# An antibody Fv against a Spo0E family phosphatase

The binder covers one face of a helix near the target's N-terminus, along with part of another helical stretch and some loop residues. The target is an aspartyl-phosphate phosphatase of the Spo0E family from Neobacillus niacini, possibly one domain of the protein.

Target sequence: MDHTSSLLVSMAIQIKMKRNELLGLFEKNGLKDSKVLKCSQELDLLIYQVQLIQREINLLASQSYGEWGMSSGSVEHGKESIC

Starting antibody Fv: VH: QVQLQESGPGLVKPSETLSLTCTVSGGSISGGFISWGWIRQPPGKGLEWIGSIFHDGSTFYNPSLKSRVTISVDTSKNQFSLKMNSMTAADTAVYYCARLVYRIIASGGVYLVTYFDYWGQGTLVTVSS VL: QSALTQPPSVSGAPGQRVAISCTGSSANIGSDDGVHWYQQLPRTAPKLLIYGNSNRPSGVPDRFSGSQSGTSASLVITGLQPEDEADYFCQSLDVSLYAEVFGTGTKVTVL

Modelled complex:
């Protein structure tokens, strides 16, 4: 438990870094390049792992009141430009 | 309410090491989805993030300062600390400690929002012979 | 350079509207999930004013509002008051540097 938040934050930052890397590799090399594919697969795995850990935290939080900083709701206002 | 207070010497000689401590009160340093940061502000100038530490000892540093900065945490004292080697006149600044909040939204992807919600009062550190 | 660019100063009369721009890059504002704003009154520590582009913490008046588009963000103060005279800083995470970055700061002067 004591390492969960720092791990999740690190993984979330890695996801943001991988998104930026993937965009650059795709623009240079195209979709079928092996570096683009590998980067995309690593990104997908990180996203999946964060979502699994979030589900576990949500299960524990429903058994324990008021203890986490993660949100499982709608996208925060900071992503309005994406919609 | 969480409060942060910087302590340490206000004067440091050139080439020596700055050592500052931040004492956290009104809340535990061991909270989840937060870290503890150091930010500095040269007189009349802008803010520069130095680095941050989680209660588990994981650190993130500003790449431009990383080679001479060490941040540490003592959870038993509810404190975290900054050491910065090889001080020069350019390092003269007000040094703040602050709490860095992490909000992760994993619906439809993974999104992360990071901001400083509580700040110490700051302490002026002057580097002078 | 990791600093976000802000105008050095803006000014307005009481009751007027001022806007403060914050310009970054695709590696920070353009890839980050929210821009944050801090108010620094003279000789005080910064105080969180806006987080996640547009959210106001408790106690922040609704005359402060924020927005983000592309690689830029904006803080708007409507109904400018004398007590709004302060320095304002934006902040974003730079994902290529793995670093928190602040804007260069904007002094708001109330005329």
């Amino acid at each position: 438990m004591d390492h969960t938040s720092s791990l999740l934050v690190s993984m979330a930052i890695q996801i943001k870094m991988k998104r930026n890397e993937l965009l650059g590799l795709f623009e240079k090399n195209g979709l079928k390049d092996s570096k683009v594919l590998k980067c995309s697969q690593e990104l997908d795995l990180l996203i999946y792992q964060v979502q699994l850990i979030q589900r576990e935290i949500n299960l524990l939080a429903s058994q324990s009141y008021g203890e986490w900083g993660m949100s499982s709701g709608s996208v925060e206002h900071g992503k309005e430009s994406i919609c | 309410q969480v409060q942060l207070q910087e302590s340490g010497p206000g004067l440091v000689k050139p080439s020596e090491t700055l050592s500052l401590t931040c004492t956290v009160s009104g809340g535990s340093i061991s909270g989840g989805f937060i870290s503890w940061g150091w930010i500095r502000q040269p007189p009349g100038k802008g803010l520069e993030w130095i680095g941050s530490i989680f209660h588990d000892g994981s650190t993130f540093y500003n790449p431009s300062l990383k080679s001479r900065v060490t941040i540490s945490v003592d959870t038993s004292k509810n404190q975290f600390s900054l050491k910065m080697n090889s001080m020069t006149a350019a390092d003269t600044a007000v040094y703040y400690c602050a709490r860095l909040v992490y909000r992760i939204i994993a619906s439809g992807g993974v999104y992360l929002v990071t901001y400083f919600d509580y700040w110490g009062q700051g302490t002026l550190v002057t580097v002078s012979s | 350079q990791s600093a976000l660019t802000q105008p050095p100063s803006v000014s307005g009369a009481p009751g007027q509207r001022v806007a403060i721009s914050c310009t970054g890059s695709s590696a920070n504002i353009g890839s980050d999930d929210g821009v944050h704003w801090y108010q620094q009154l003279p000789r005080t520590a910064p105080k969180l004013l806006i987080y996640g582009n547009s959210n106001r913490p408790s106690g922040v008046p609704d005359r402060f509002s924020g927005s983000q588009s592309g690689t830029s963000a904006s803080l708007v103060i409507t109904g400018l008051q004398p007590e709004d005279e302060a320095d304002y800083f934006c902040q974003s995470l730079d994902v290529s540097l793995y670093a928190e970055v602040f804007g260069t700061g904007t002094k708001v002067t109330v005329l």

Nothing here is measured: structures and effects on binding are all computed. Binder residues carry H: or L: for the heavy or light chain and are numbered sequentially along each chain, while target residues have no prefix. Each variant is made from, and compared with, the best design so far, called the reference.

## The heavy-chain loops

Together, H:G31L and H:S107G are predicted to render the binder no more or less sticky toward the target. Position H:31 has no lasting contact as glycine or leucine. H:Ser107 only grazes Ser72 and Gly73, and glycine still grazes Ser72. Neither position seems to contribute much, and the starting design remains the reference.

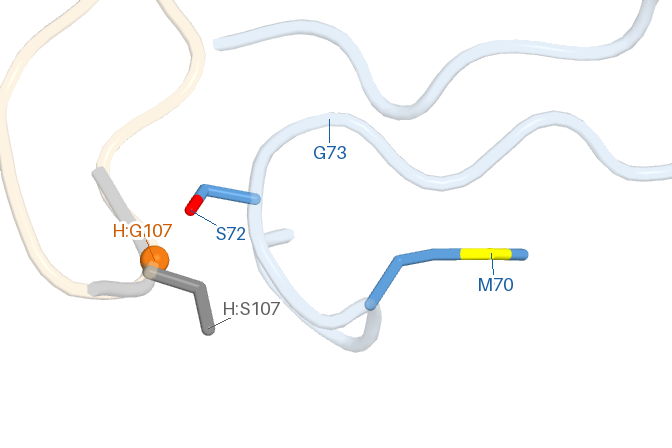
H:S107G near target Met70, Ser72 and Gly73, with the old side chain gray, the new one orange and target residues blue. Dashes in these pictures mark polar contacts in a single prediction; some don't hold up in repeat predictions, and the text doesn't count them.

Once H:F54Y and H:Y102S are in the sequence, predicted affinity is far lower. In the reference, H:Phe54 lies against Ser6 and Val9, and H:Tyr102 also covers Val9. The variant cannot be placed reliably on the target. Adding a hydroxyl to one ring and removing the other may spoil the nonpolar cover over Val9, but the two effects cannot be separated.

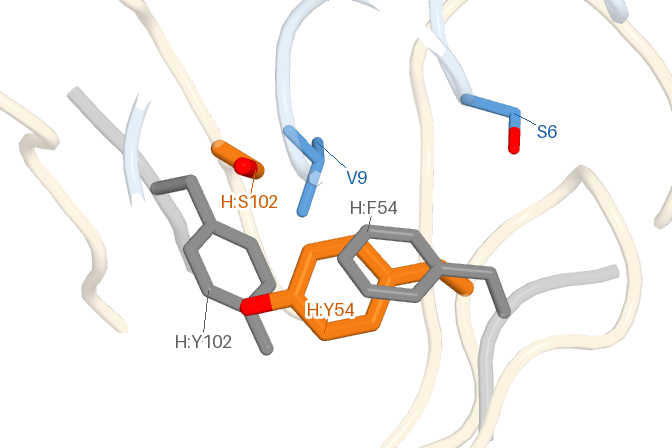
H:F54Y and H:Y102S with target Ser6 and Val9.

Consider H:R103N, which is predicted to leave binding about the same. The arginine forms a salt bridge with Glu76, whereas asparagine finds no steady partner and the binder shifts. A salt bridge to a loop may be worth little if that loop is mobile and exposed to water.

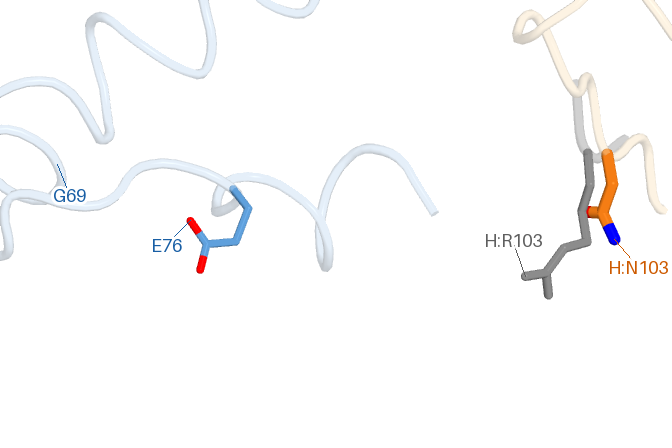
H:R103N with target Gly69 and Glu76.

Per the model, binding after H:F33H and H:A106L moves sharply downward. H:Phe33 rests against Ser5 and Leu8, with a backbone hydrogen bond to Ser5. H:Ala106 touches Gln54 and bonds to Gln51 through its backbone. The variant has no dependable docked structure. Polar histidine may suit Leu8 poorly, or leucine may crowd the glutamines.

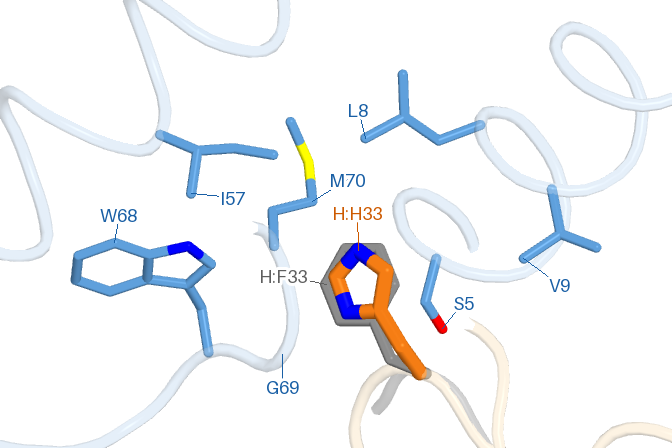
H:F33H, with the variant laid onto the earlier pose, near target Ser5, Leu8, Val9 and Trp68.

## The two ends of the helical face

From what the model says, L:D33Q likely diminishes binding greatly. L:Asp33, in CDR-L1, forms a salt bridge with Lys16, and with glutamine the complex can no longer be modelled with confidence. Glutamine can make hydrogen bonds but is neutral, so this lone substitution suggests that the negative charge matters.

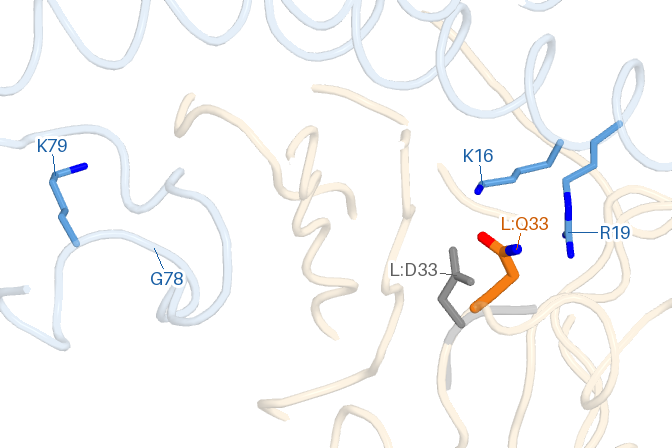
L:D33Q with target Lys16 and Arg19.

With H:H55L, H:S58N and H:S107A, the binder is expected to bind less readily. Leucine keeps the histidine's contact with Asp2. Where both serines only brushed the target, H:Asn58 hydrogen-bonds to Ser6 and Ser10, and the H:Ala107 backbone to Ser71. However, the binder shifts, separating H:Leu112 from Ile13, L:Val95 from Asn20 and L:Tyr98 from Met17. The new bonds apparently do not repay the lost packing.

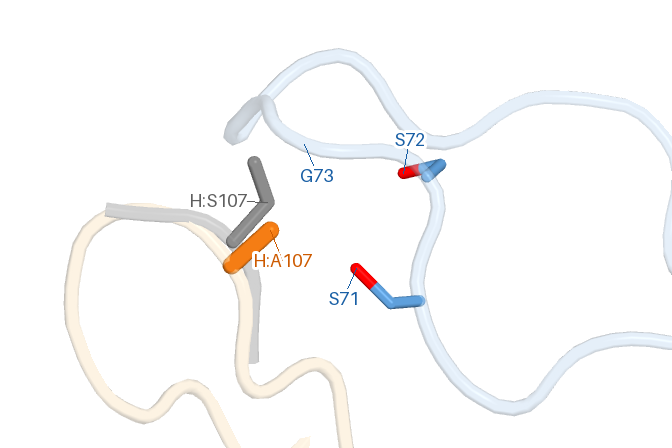
H:S107A with target Ser71, Ser72 and Gly73.

The pair L:D33R and L:Y98I is predicted to render the binder much less sticky, and no trustworthy pose emerges. Arginine puts a positive charge where aspartate paired with Lys16, and isoleucine replaces a ring lying across Ile13 and Met17. Charge repulsion is a plausible cause, given L:D33Q, though the isoleucine may contribute. The starting design is still the reference.

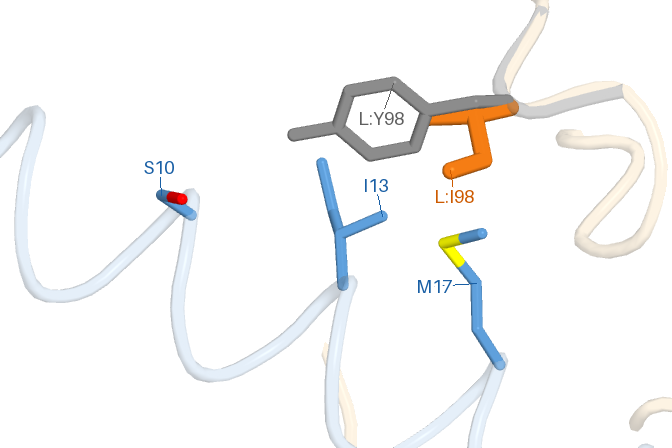
L:Y98I, with the variant laid onto the earlier pose, near target Ser10, Ile13 and Met17.

## The CDR-H3 loop

Once H:G108S and L:N53A are in the sequence, computed affinity is higher. H:Gly108 has no steady contact, serine only skims Ile47 and Gln51, and position L:53 has no steady contact in either form. As the binder resettles, L:Leu93 gains Ile13 and L:Val95 gains Met17, while H:Ile104 loses Ala12, H:Val110 loses Ile47 and L:Val95 loses Asn20. These exchanges do not clearly explain the gain. Both substitutions enter the reference.

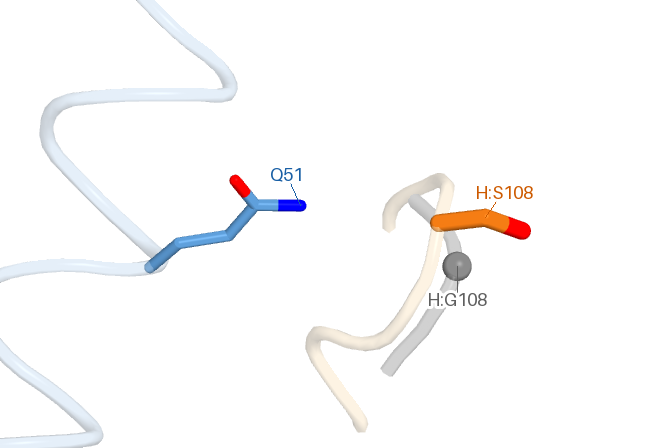
H:G108S with target Gln51.

Consider H:L112M, which is predicted to improve binding. In the current reference, leucine touches Ala12 and Ile13. Methionine keeps these, reaches Val9 and Lys16, and makes a backbone hydrogen bond to Lys16. Nearby, H:Val110 trades its backbone bond to Lys16 for one to Arg19 and regains Ile47, while H:Tyr111 meets Arg19. The longer, flexible side chain probably follows the helix surface better than branched leucine. This variant becomes the reference.

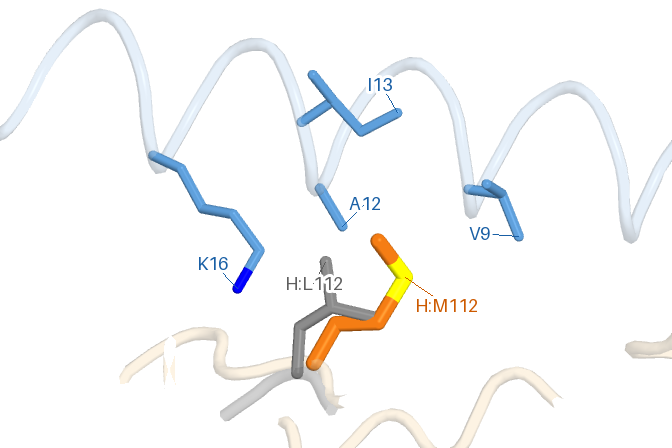
H:L112M with target Val9, Ala12, Ile13 and Lys16.

Per the model, binding after H:V110N moves downward. Valine sits among Ala12, Ile15, Ile47 and Val50, with its backbone bonded to Arg19. Asparagine keeps only Ile15. The bond from H:Ala106 to Gln51 and the H:Tyr111 contact with Arg19 also go, although L:Asp33 gains a salt bridge with Arg19. This nonpolar pocket likely offers an amide nothing to replace the water it must shed.

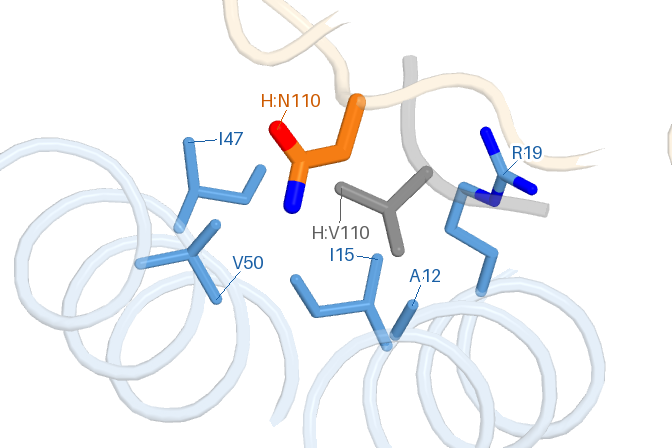
H:V110N with target Ala12, Ile15, Arg19, Ile47 and Val50.

## The flanks of the central patch

From what the model says, combining H:F33M, H:D56Y and L:V95Y likely weakens binding severely. Methionine still touches Ser5 and Leu8 but lacks the backbone bond to Ser5. H:Tyr56 lies against Asp2, His3 and Ser6, keeping hydrogen bonding to Ser6 but losing the aspartate's bond to His3. L:Tyr95 touches Ile13 and Lys16, where valine touched Lys16 and Met17. The bulky rings may displace the binder, since H:Phe54 leaves Val9 and H:Phe60 leaves Ile13, but no single substitution can be blamed.

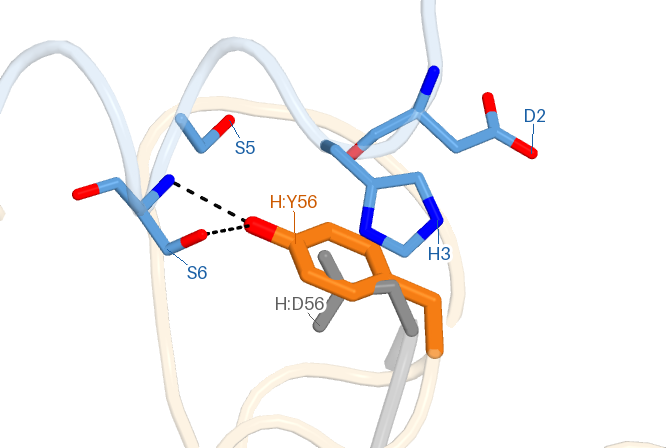
H:D56Y, with the old binder laid onto the new pose, near target Asp2, His3, Ser5 and Ser6.

Given H:R103N again, the binder is expected to bind much as before. In this reference the arginine already lacks a steady partner, and asparagine finds none either. The position appears tolerant in both backgrounds.

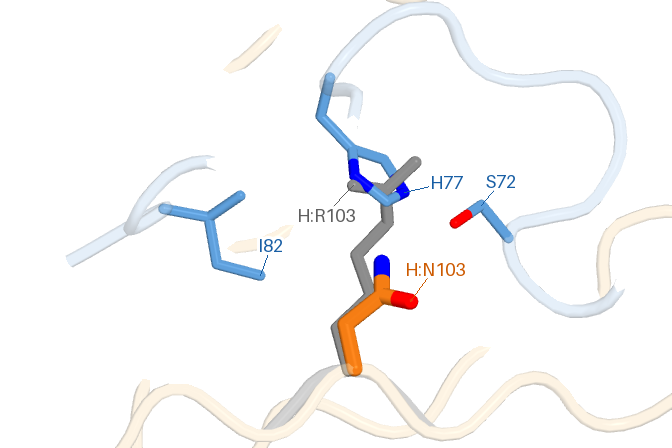
H:R103N, with the old binder laid onto the new pose, near target Ser72, His77 and Ile82.

On its own, L:D33Y is predicted to render the binder far less sticky. The salt bridge with Lys16 disappears, and tyrosine makes no lasting contact in its place. H:Met112 also loses its packing against Lys16, and L:Leu93 against Ile13. Every replacement tried here removes the negative charge and fares badly, suggesting that the salt bridge helps hold neighboring contacts in position.

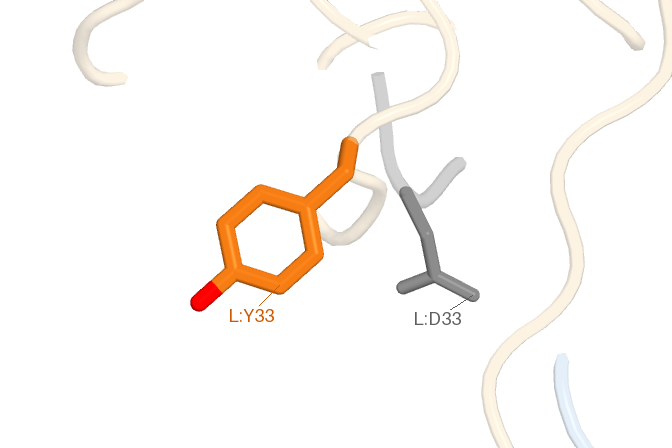
L:D33Y, with the old binder laid onto the new pose and no target residue close enough to draw.

Once H:F60H is in the sequence, predicted affinity is essentially unchanged. Phenylalanine touches Ile13, whereas histidine has no steady contact, and H:Ala106 slips away from Gln54. Other binder residues also cover Ile13, which may make this ring dispensable. The H:L112M variant remains the reference.

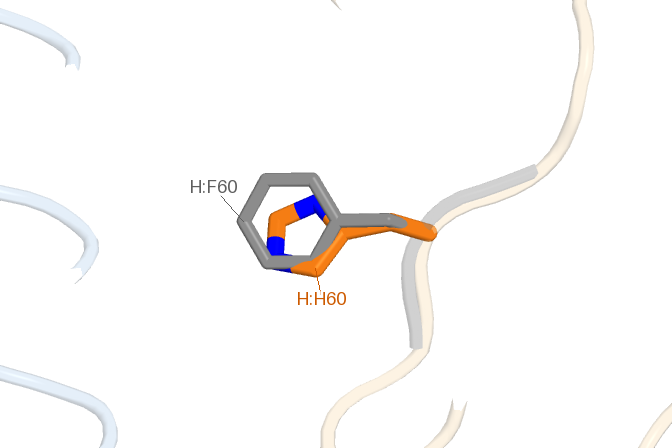
H:F60H, with the old binder laid onto the new pose and no target residue close enough to draw.

## The rim around CDR-H3 and the light chain

Consider H:S107T, H:Y111E and L:S26M, which together leave modelled binding about where it is. H:Ser107 touches Glu80 in the reference, while threonine merely brushes Gln51. Glutamate gives up the tyrosine's contact with Arg19 and forms no steady salt bridge. L:Met26 grazes Asn20, as serine does, and also Leu23. These rim contacts seem to matter little.

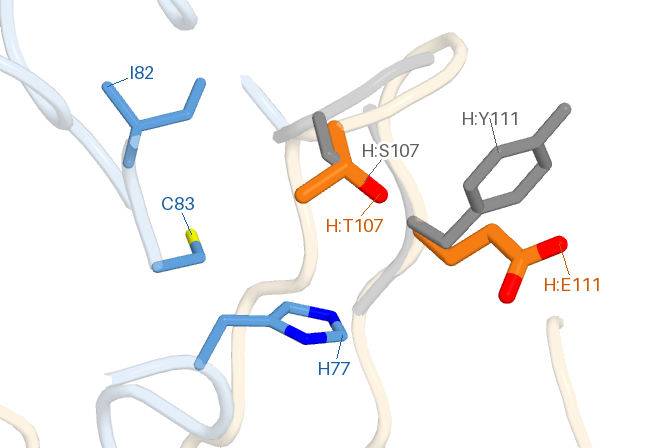
H:S107T and H:Y111E, with the old binder laid onto the new pose, near target His77, Ile82 and Cys83.

Per the model, binding after H:F33L, H:S107K and L:Y98N moves neither up nor down. Leucine keeps touching Ser5 but loses Leu8 and the backbone bond. H:Lys107 exchanges the Glu80 contact for a backbone bond to Gln51. L:Asn98 only skims Ile13, where tyrosine covered Ile13 and Met17. New backbone bonds from H:Gly32 to Ser5 and L:Ser31 to Arg19 may offset the losses. The reference stands.

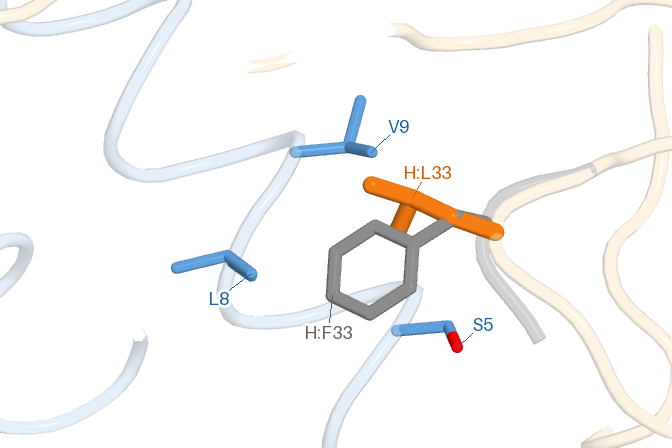
H:F33L, with the old binder laid onto the new pose, near target Ser5, Leu8 and Val9.

From what the model says, the set H:S108G, L:S31A and L:Y98N likely enhances binding. Restored H:Gly108 grazes Gln51, much as serine does. L:Ala31 replaces the serine's hydrogen bond to Asn20 with packing there and a backbone bond to Arg19. L:Asn98 keeps Met17 but releases Ile13. H:Tyr111 leaves Arg19, and L:Asp33 now pairs with Arg19 as well as Lys16. Smaller side chains may let CDR-L1 settle against these basic residues, though no substitution is isolated. All three are carried forward.

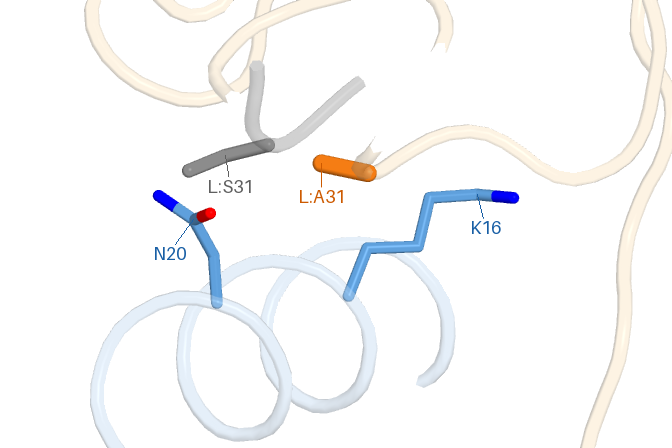
L:S31A with target Lys16 and Asn20.

## The interface as a whole

This last variant is the best overall. It differs from the start by H:L112M, L:S31A, L:N53A and L:Y98N, is predicted to bind far better, and has a confidently modelled interface.

Final design: VH: QVQLQESGPGLVKPSETLSLTCTVSGGSISGGFISWGWIRQPPGKGLEWIGSIFHDGSTFYNPSLKSRVTISVDTSKNQFSLKMNSMTAADTAVYYCARLVYRIIASGGVYMVTYFDYWGQGTLVTVSS VL: QSALTQPPSVSGAPGQRVAISCTGSSANIGADDGVHWYQQLPRTAPKLLIYGASNRPSGVPDRFSGSQSGTSASLVITGLQPEDEADYFCQSLDVSLNAEVFGTGTKVTVL

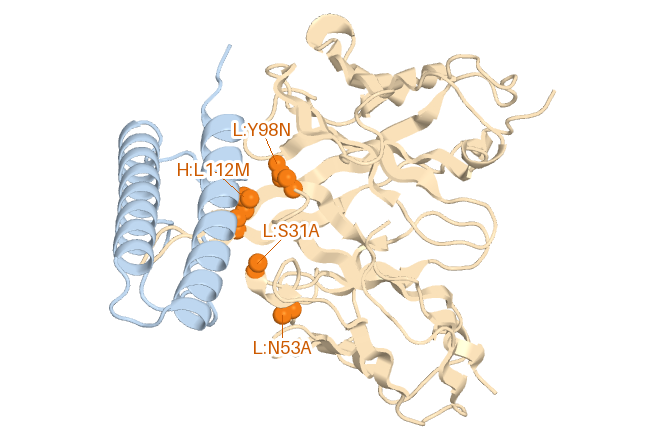
The final complex, with the target pale blue, the binder pale orange and side chains that differ from the start as orange spheres.

The predictions favor a binder that combines nonpolar cover of the helix with negative charge beside Lys16 and Arg19. The clearest evidence supports aspartate at L:33, a small hydrophobic residue such as valine at H:110 for the pocket of Ala12, Ile15, Ile47 and Val50, and methionine at H:112 along Val9, Ala12 and Lys16.

Variants with several substitutions give weaker support for keeping H:Phe54 and H:Tyr102 over Val9, H:Asp56 beside His3 and Ser6, a hydrophobic residue at H:33, and small side chains at H:106, L:31 and L:95. Positions H:60, H:103, H:107 and H:111 appear more forgiving.

The predictions argue against neutralizing or reversing the charge at L:33, placing a polar side chain in the H:110 pocket, and gaining peripheral hydrogen bonds at the expense of packing along the helix.